# Shaping a minibinder against a VRR-NUC domain-containing protein

The target is a VRR-NUC domain-containing protein from Micrococcaceae, and the sequence used here may be just one domain of it. Its binding site is a largely nonpolar patch where a strand runs beside a helix, with loops and charged residues around the rim.

Target sequence: MPKLPVESEEIVMRRITSHLQSHWPNALYHVDFGSGANLTKAQAGKQIMLNGRRGHPDIVIYEVRGSFAGLAIEVKRESERIYKRDGTPVTEHVGEQMKYLGEMAARGWYAVFGVGAPDCIQLIDDYLGGKLEPESDQD

Starting minibinder, 81 residues: MSKTIEGNLKLVKLFYKRSKDPKNRGKVLMNGKFALIALIEKVKSKELKELLKKYLKNPSKYSDEEIVEIVTKLVKEFEKQ

A model of the two together, with the target as the first chain:
């Protein structure tokens, strides 16, 4: 059986949501997958107009933990580059994603990039399992 | 101190602590940016705000000692409030 050399975005997302469903079956979440992929120009224009902003994260978990209102993850494949050498986003789109994550953090969300399914799964487990609040070291 | 500030300060401290592991440094510094972005709006010190803006443009240019200094100043800024 040939090895998949690069995981598709769909495969990455399926691994993440399968983990959520099996390990955290009561966690409320939303996945924004494939938006714009099969839309006509008119449909895409309407969606942008209605949302008012670009860059909404791919995964949102509506579970309060500690000081956080929820978890927001922008999913990147391991092959994707996020920053140029000078530290600026590689594309305008990545810059919009970064701005959105920053806006969510300012509103009390734990907001991050997740790189590949294992990284995203670890981020989810750490958040939902309360591991962002280490016991004695938080003092 | 608001819950949003409290949460983002905890993330900054946690991400700095985790950045000491070379395996995690790049990802952790990248994700630490969002907590700093959330805090910078509420920083009153103009000097600290300017320092944070420079840091956020390219965190990898900064040594561990410089990052400790930035995190320390940031914690002090909000603990005065």
């Amino acid at each position: 059986m040939p090895k998949l050399p690069v995981e598709s975005e769909e495969i990455v997302m399926r691994r993440i949501t399968s983990h959520l469903q099996s390990h955290w079956p009561n966690a409320l979440y939303h996945v924004d997958f494939g938006s714009g992929a099969n839309l006509t120009k008119a449909q895409a224009g309407k969606q942008i107009m209605l949302n008012g902003r670009r860059g909404h994260p791919d995964i949102v978990i509506y579970e309060v933990r500690g000081s956080f209102a929820g978890l927001a993850i922008e999913v990147k494949r391991e092959s994707e580059r996020i920053y140029k050498r000078d530290g600026t986003p590689v594309t305008e789109h990545v810059g919009e994603q970064m701005k959105y994550l920053g806006e969510m953090a300012a509103r009390g969300w734990y907001a991050v990039f997740g790189v590949g399914a294992p990284d995203c799964i670890q981020l989810i487990d750490d958040y939902l399992g309360g591991k962002l609040e280490p016991e004695s070291d938080q003092d | 101190m608001s819950k949003t500030i409290e949460g983002n300060l905890k993330l900054v401290k946690l991400f700095y602590k985790r950045s000491k592991d070379p395996k995690n440094r790049g990802k952790v510094l990248m994700n630490g940016k969002f907590a700093l972005i959330a805090l910078i709006e509420k920083v009153k010190s103009k000097e600290l705000k300017e320092l944070l803006k420079k840091y956020l443009k390219n965190p990898s240019k900064y040594s561990d000692e410089e990052i400790v200094e930035i995190v320390t100043k940031l914690v002090k800024e909000f603990e005065k409030q």

All structures and outcomes described here are computed predictions, and none has been checked by experiment.

At the start, the binder's helix 1 places Leu11 against target Phe68 and Tyr110. Its helix 2 sets Phe34 among target Met98, Leu101, Val112 and Phe113, while binder Asn31 hydrogen-bonds to the backbone of target Phe113. Each round makes substitutions in the binder and compares the variant with the running best, initially the starting design.

## The edges of the site

Problem 1. Compare the Glu6→Lys/Ser60→Phe/Lys80→Ser variant with the starting design: which is predicted to bind more tightly?

Solution. The variant is, and it becomes the running best. In a binder loop, Ser60 has no lasting target contact, whereas Phe60 rests against target Tyr83, and nearby binder Asn58 gains contact with target Gly87. Lys6 in helix 1 gives up a faint touch on target Ser67, and position 80 in helix 4 stays clear. Binder Asn8 loses its hydrogen bond to the backbone of target Ala105. The new aromatic pairing is a plausible source of the gain, although no substitution is tested alone.

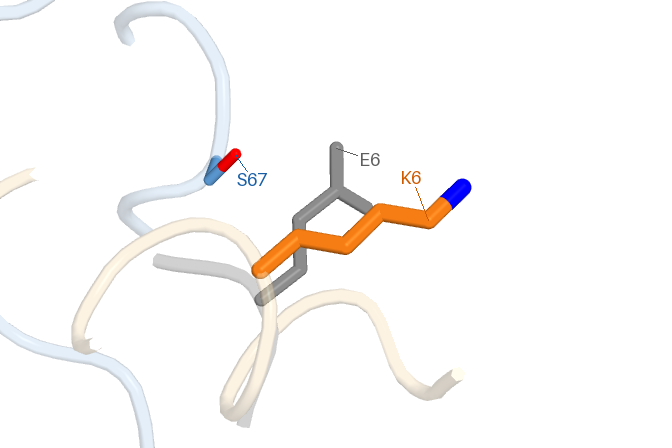
Glu6→Lys beside target Ser67, with the old side chain gray, the new one orange and target residues blue. In every panel, a dashed line is a polar contact in that particular model; the text counts only contacts that most of the models share.

## The central helix and strand

Problem 2. Would Asn8→Ser/Ala38→Tyr strengthen the binder's grip on the target?

Solution. No, the predicted grip is far weaker, and the running best stands. Beforehand, binder Ala38 in helix 2 sits against target Ala105, and binder Asn8 in helix 1 grazes target Phe68 and Ala105. The variant cannot be placed reliably, so its contacts are unknown. Tyrosine may be too bulky where the helices approach so closely.

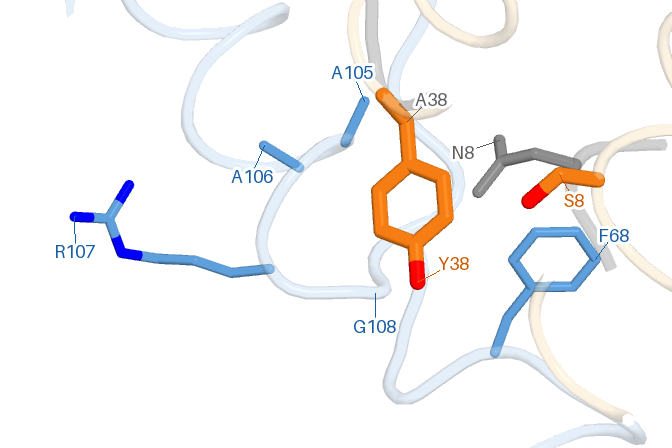
Ala38→Tyr/Asn8→Ser laid onto the earlier design's pose, near target Phe68, Ala105 and Ala106.

Problem 3. If the binder carried Phe34→Asn/Asn58→Ser, would its binding get stronger?

Solution. No, it is predicted to weaken greatly, so both substitutions are dropped. Binder Phe34 fills a hydrophobic patch formed by target Met98, Leu101, Gly102, Val112 and Phe113, while binder Asn58 hydrogen-bonds to the backbone of target Asp86. No dependable arrangement emerges for the variant. A small polar amide is probably a poor replacement for the ring, though the loop change may contribute.

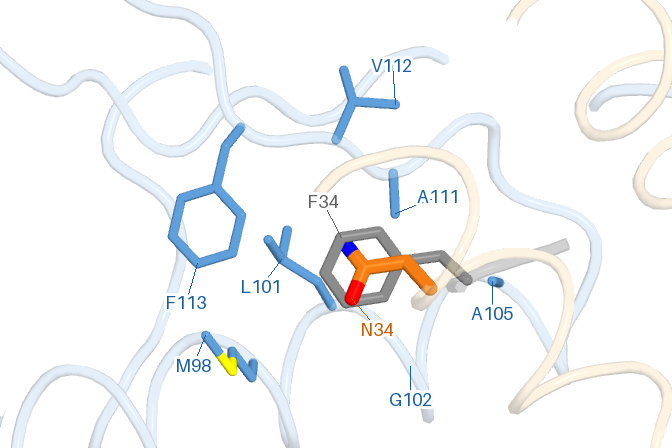
Phe34→Asn among target Met98, Leu101, Val112 and Phe113.

Problem 4. What is Phe34→Val/Ala38→Pro likely to do to binding?

Solution. It is predicted to diminish it, leaving the running best in place. Binder Val34 reaches target Leu101, Ala111 and Phe113 but misses Met98, Gly102 and Val112, suggesting that size matters alongside hydrophobicity. Binder Pro38 touches target Ala106 as well as Ala105, but proline lacks a backbone amide hydrogen and may strain helix 2.

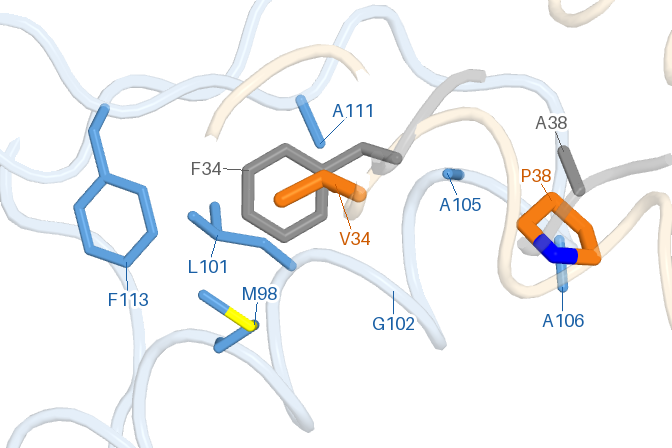
Phe34→Val/Ala38→Pro facing target Leu101, Ala105, Ala106 and Phe113.

Problem 5. What consequence does Asn8→Arg/Lys10→Arg/Asn31→Glu have for binding?

Solution. Modelled binding becomes much weaker, and the variant is set aside. In the running best, Asn8 brushes target Phe68 and Ala105, Lys10 lies against target Glu133, and Asn31 touches target Val112 while hydrogen-bonding to the Phe113 backbone. The variant's placement is too uncertain to read. Glutamate may be costly because it brings charge to a nonpolar surface and its side chain cannot donate a hydrogen bond, but the arginines could share the blame.

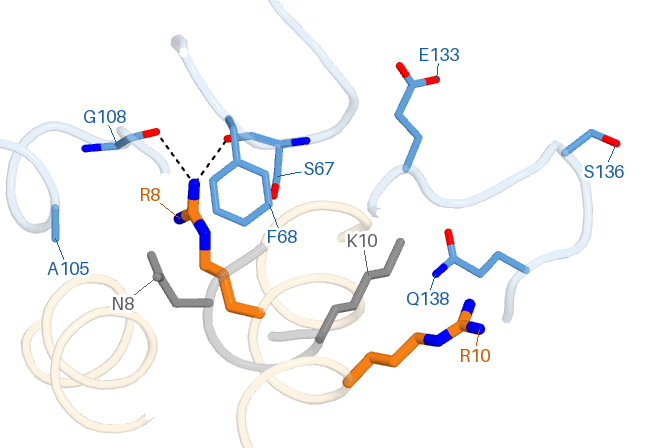
Lys10→Arg/Asn8→Arg near target Ser67, Phe68, Ala105 and Glu133.

## The target's Tyr83 loop and its surroundings

Problem 6. Does Lys17→Asn/Lys33→Leu compromise binding?

Solution. Yes, predicted binding is severely compromised, so neither substitution is kept. Binder position 17 in helix 1 has no steady contact either way. Lys33 in helix 2 lies against target Tyr83, whereas Leu33 loses touch. The binder shifts, and its Met30 leaves target Ile82. Lysine's long, flexible chain may suit the tyrosine ring better than branched leucine does.

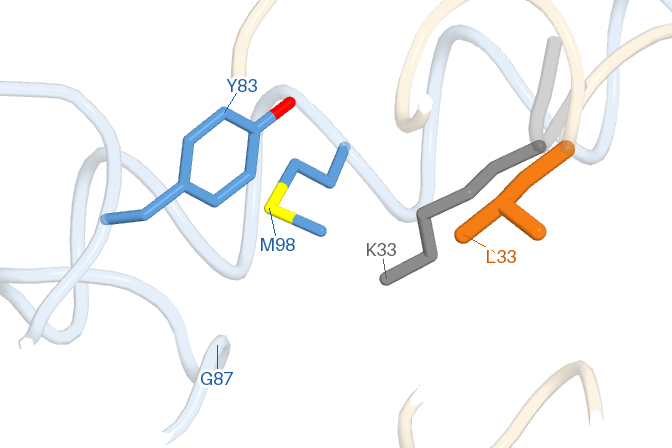
Lys33→Leu near target Tyr83, Gly87 and Met98.

Problem 7. Which is expected to bind more tightly, the Leu14→Phe/Lys33→Asn/Phe34→Tyr variant or the running best?

Solution. The running best is, by a wide margin, and it stays. In helix 1, Phe14 keeps leucine's contact with target Leu132 and adds Phe68 and Glu133. Binder Asn33 still touches target Tyr83, while binder Tyr34 gains hydrogen bonds with target Tyr83 and the Ala111 backbone but loses Val112. The added contacts do not explain the loss. The binder also shifts, perhaps because the larger side chains no longer fit its earlier position.

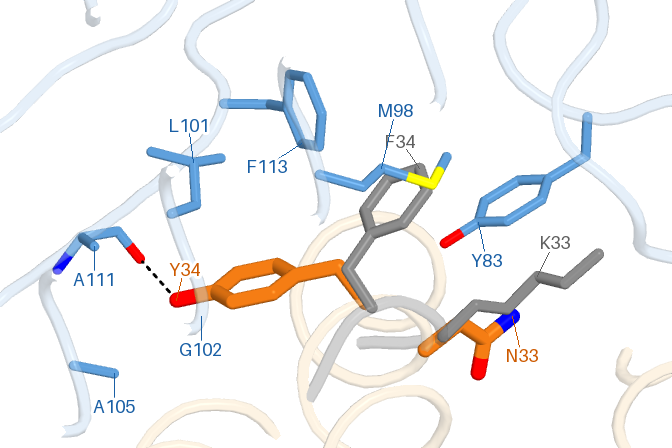
Phe34→Tyr/Lys33→Asn, with the old binder laid onto the new pose, near target Tyr83, Met98, Ala111 and Phe113.

Problem 8. Would Asn8→Leu/Phe60→Tyr strengthen the grip?

Solution. No, the computed grip weakens sharply, and the pair is discarded. Binder Leu8 only grazes target Gly102 and Ala105, and binder Tyr60 loses the contact that phenylalanine makes with target Tyr83 as the binder moves. Either removing the amide at position 8 or adding a hydroxyl at position 60 could be responsible.

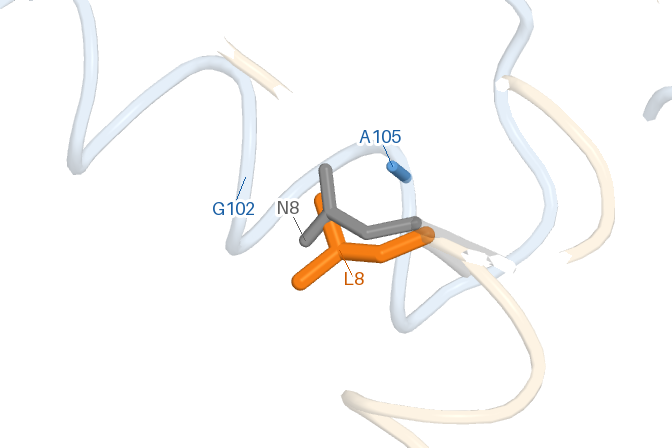
Asn8→Leu, with the old binder laid onto the new pose, beside target Gly102 and Ala105.

Problem 9. If the binder carried Lys10→Val/Met30→Ile, would binding get stronger?

Solution. Yes, it is predicted to get stronger, and this variant becomes the running best. In helix 2, Ile30 keeps methionine's contacts with target Tyr83 and Phe113 and trades target Ile82 for Gly87. Binder Val10 leaves target Glu133 and skims Leu132. Binder Asn8 regains its hydrogen bond to the target Ala105 backbone, and binder Lys27 reaches target Val115. The less flexible isoleucine may fit the aromatic surface well, but its effect cannot be separated from valine's.

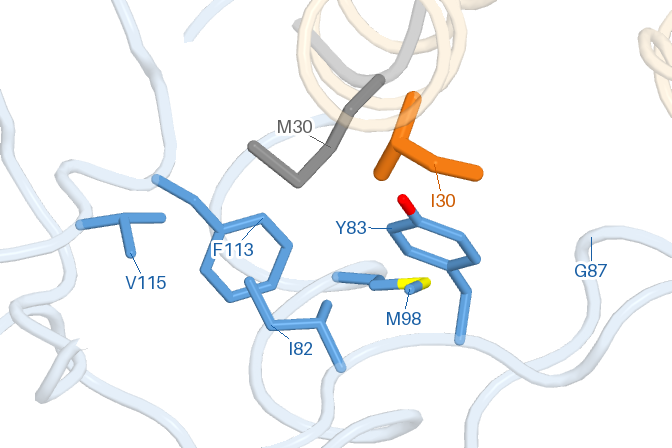
Met30→Ile among target Ile82, Tyr83, Gly87 and Phe113.

## The binder's helix 1 face and neighbouring positions

Problem 10. What is Leu14→Lys/Gly26→Asp likely to do to binding?

Solution. It is expected to diminish it, so the running best is unchanged. Binder Lys14 contacts target Leu132 more fully than leucine does, while Asp26 in helix 2 loses glycine's faint touch on target Tyr83. The salt bridge from binder Arg18 to target Asp126 disappears, as does binder Asn8's hydrogen bond. A positive charge one helical turn from Arg18 may disturb that bridge.

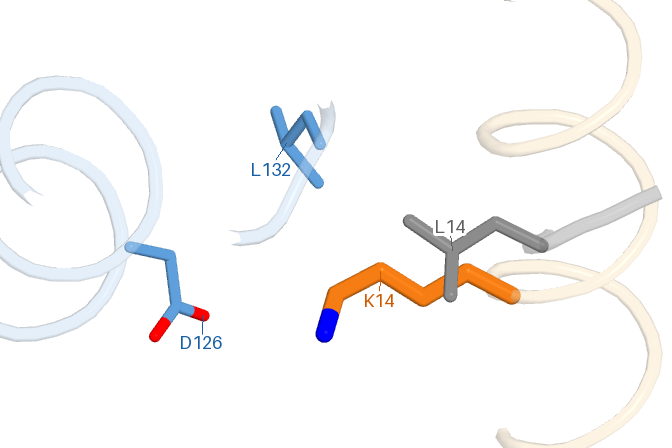
Leu14→Lys near target Asp126 and Leu132.

Problem 11. What consequence does Leu11→Phe/Phe15→Leu/Ile30→Gly have for binding?

Solution. Predicted binding becomes far weaker, and nothing is carried forward. Binder Phe11 keeps target Tyr110 but loses Phe68, and binder Leu15 gives up light contacts with target Tyr110 and Val112. Lacking a side chain, binder Gly30 merely grazes target Tyr83 and loses Gly87 and Phe113. The binder shifts, probably because hydrophobic packing thins along both helices.

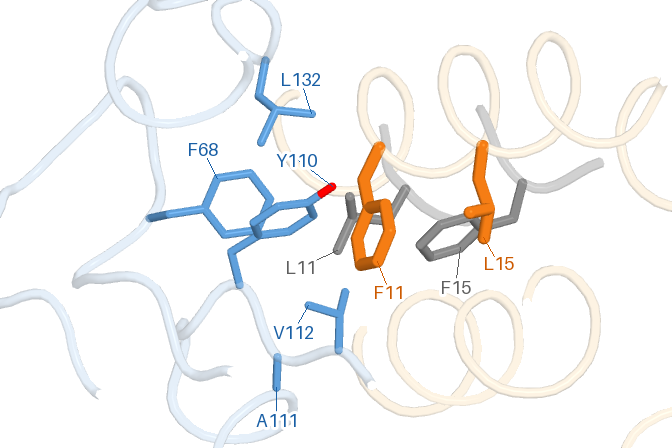
Leu11→Phe/Phe15→Leu facing target Phe68, Tyr110, Val112 and Leu132.

Problem 12. Is binding compromised by Arg18→Phe/Asn31→Met?

Solution. Yes, modelled binding suffers badly, and the running best holds. Phenylalanine cannot reproduce binder Arg18's salt bridge to target Asp126, nor can methionine replace binder Asn31's hydrogen bond to the target Phe113 backbone. With no trustworthy placement for the variant, the importance of these polar anchors remains an inference, though round 5 also points to Asn31.

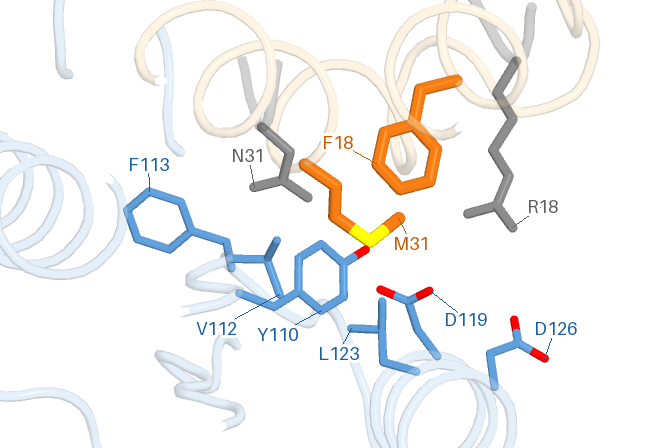
Asn31→Met/Arg18→Phe near target Val112, Phe113 and Asp126.

Problem 13. Compare the Lys23→Glu/Gly32→Ser variant with the running best: which is predicted to bind more tightly?

Solution. Neither; they look equivalent, and the running best is retained. Binder positions 23, in a loop, and 32, in helix 2, make no lasting target contact before or after. That probably explains why even a charge reversal is tolerated, although some contacts elsewhere rearrange, including the loss of binder Asn8's hydrogen bond.

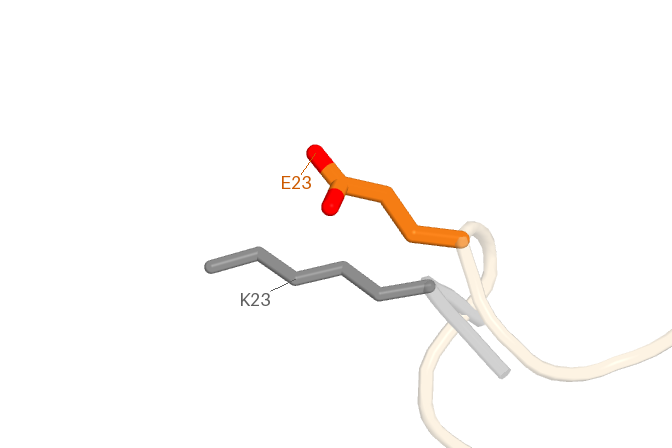
Lys23→Glu, with no target residue close enough to be drawn.

Problem 14. Would Leu11→Ile/Ala38→Val strengthen the binder's hold?

Solution. No, the predicted hold weakens, and both substitutions are dropped. Binder Ile11 keeps target Phe68 and Tyr110 and adds Leu132, but binder Val38 retains only target Ala105, losing Ala106. Binder Asn8 loses its hydrogen bond, and binder Arg18 approaches the like charge of target Lys131. Together with rounds 2 and 4, this suggests that position 38 suits small, helix-friendly alanine, although it never changes alone.

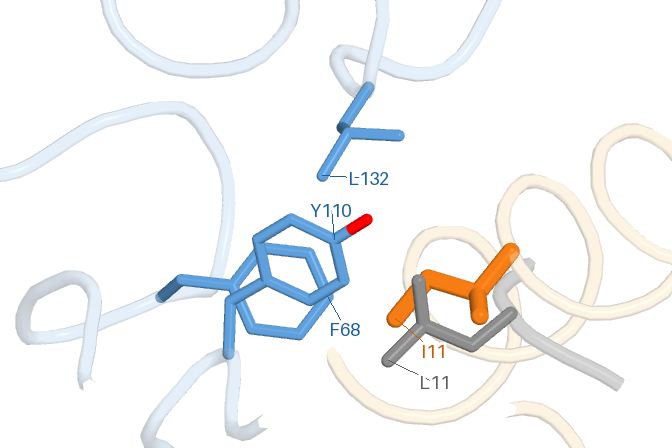
Leu11→Ile among target Phe68, Tyr110 and Leu132.

Problem 15. If the binder carried Asn8→Leu/Leu11→Met, would binding get stronger?

Solution. No, it is computed to weaken greatly, so the running best remains. Binder Leu8 touches target Ala105 but cannot make asparagine's hydrogen bond. Binder Met11 retains target Phe68 and Tyr110, yet binder Arg18's salt bridge and binder Ala38's contact with target Ala105 vanish. The missing hydrogen bond is unlikely to be the whole explanation, since round 13 loses it without evident cost.

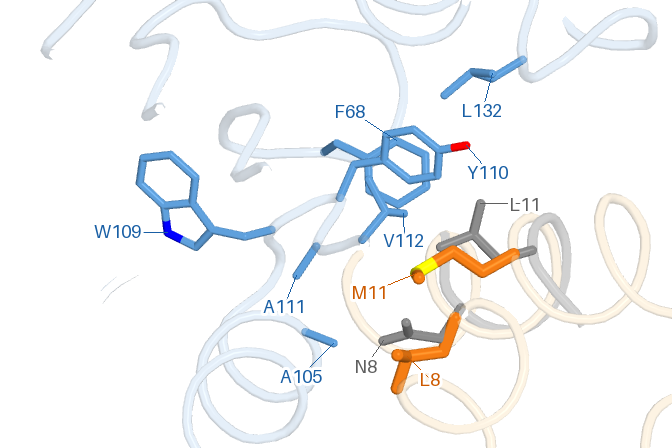
Leu11→Met/Asn8→Leu near target Phe68, Ala105 and Tyr110.

## The flank of the binder's helix 2

Problem 16. What is Gly26→Asp/Ile37→Ser likely to do to binding?

Solution. It is predicted to enhance it, making this variant the running best. Binder Asp26 now rests on target Tyr83, which glycine only brushes, while binder Ser37 skims target Gly102 just as isoleucine does. Binder Phe15 settles against target Tyr110 and Val112, and binder Lys33 against target Met98. Because Gly26→Asp also appears in the unfavorable round 10, its value seems to depend on context, or the smaller serine may let the helices seat more closely.

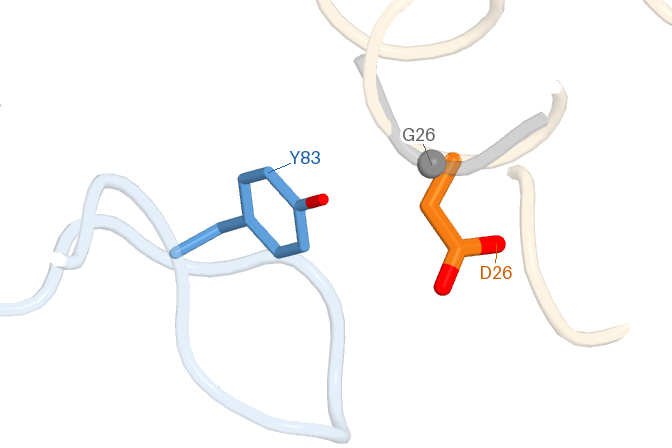
Gly26→Asp beside target Tyr83.

Problem 17. What consequence does Lys33→Arg/Phe60→Tyr have for binding?

Solution. Predicted binding becomes weaker, and the pair is not kept. Binder Arg33 exchanges lysine's contact with target Met98 for hydrogen bonds to Tyr83 and the Gly87 backbone. Binder Tyr60 keeps target Tyr83 but loses Gly87, and the packing just gained by binder Phe15 and Asp26 disappears. The new hydrogen bonds apparently do not make up for those losses.

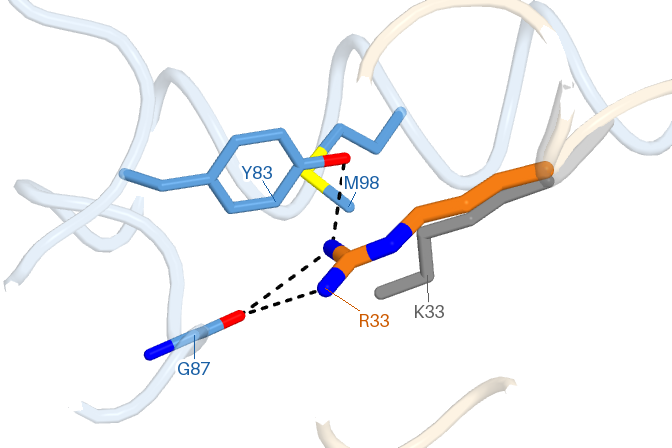
Lys33→Arg near target Tyr83, Gly87 and Met98.

## The whole interface

The overall best is the round 16 design, predicted to bind far better than the start. It carries Glu6→Lys/Lys10→Val/Gly26→Asp/Met30→Ile/Ile37→Ser/Ser60→Phe/Lys80→Ser.

Final sequence: MSKTIKGNLVLVKLFYKRSKDPKNRDKVLINGKFALSALIEKVKSKELKELLKKYLKNPFKYSDEEIVEIVTKLVKEFESQ

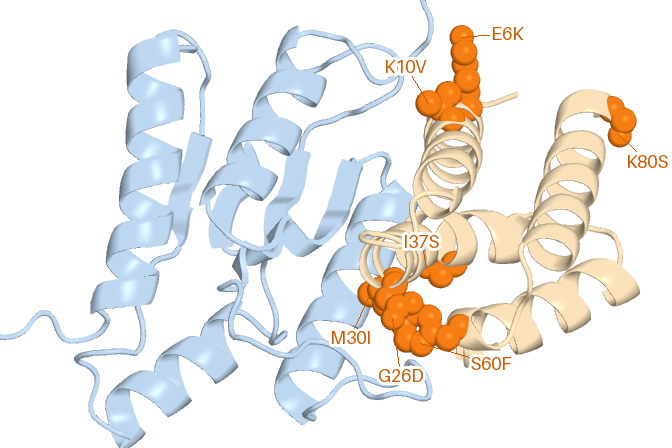
The final complex, with the target pale blue, the binder pale orange and side chains that differ from the start as orange spheres.

The predictions favor a closely fitted hydrophobic center. In the binder's helix 2, that means phenylalanine at 34 against target Met98, Leu101, Val112 and Phe113, isoleucine at 30 against target Tyr83 and Phe113, and alanine at 38 against target Ala105 and Ala106. Binder Leu11 and Phe15 extend this surface over target Phe68, Tyr110 and Val112, while binder Phe60 and Asp26 meet target Tyr83 and binder Lys33 lies along target Met98.

They also favor keeping the polar anchors. Binder asparagines at 8, 31 and 58 hydrogen-bond to the backbones of target Ala105, Phe113 and Asp86, respectively, and binder Arg18 and Lys27 pair with target Asp126 and Asp119.

Because substitutions always come in groups, advice on single positions is inferred. With that caution, the predictions favor avoiding larger side chains at 38, smaller or more polar ones at 34, glycine at 30, tyrosine at 60, and replacements for binder Asn8, Leu11, Leu14, Asn31 or Lys33. Above all, they favor preserving the central fit over adding contacts that displace it.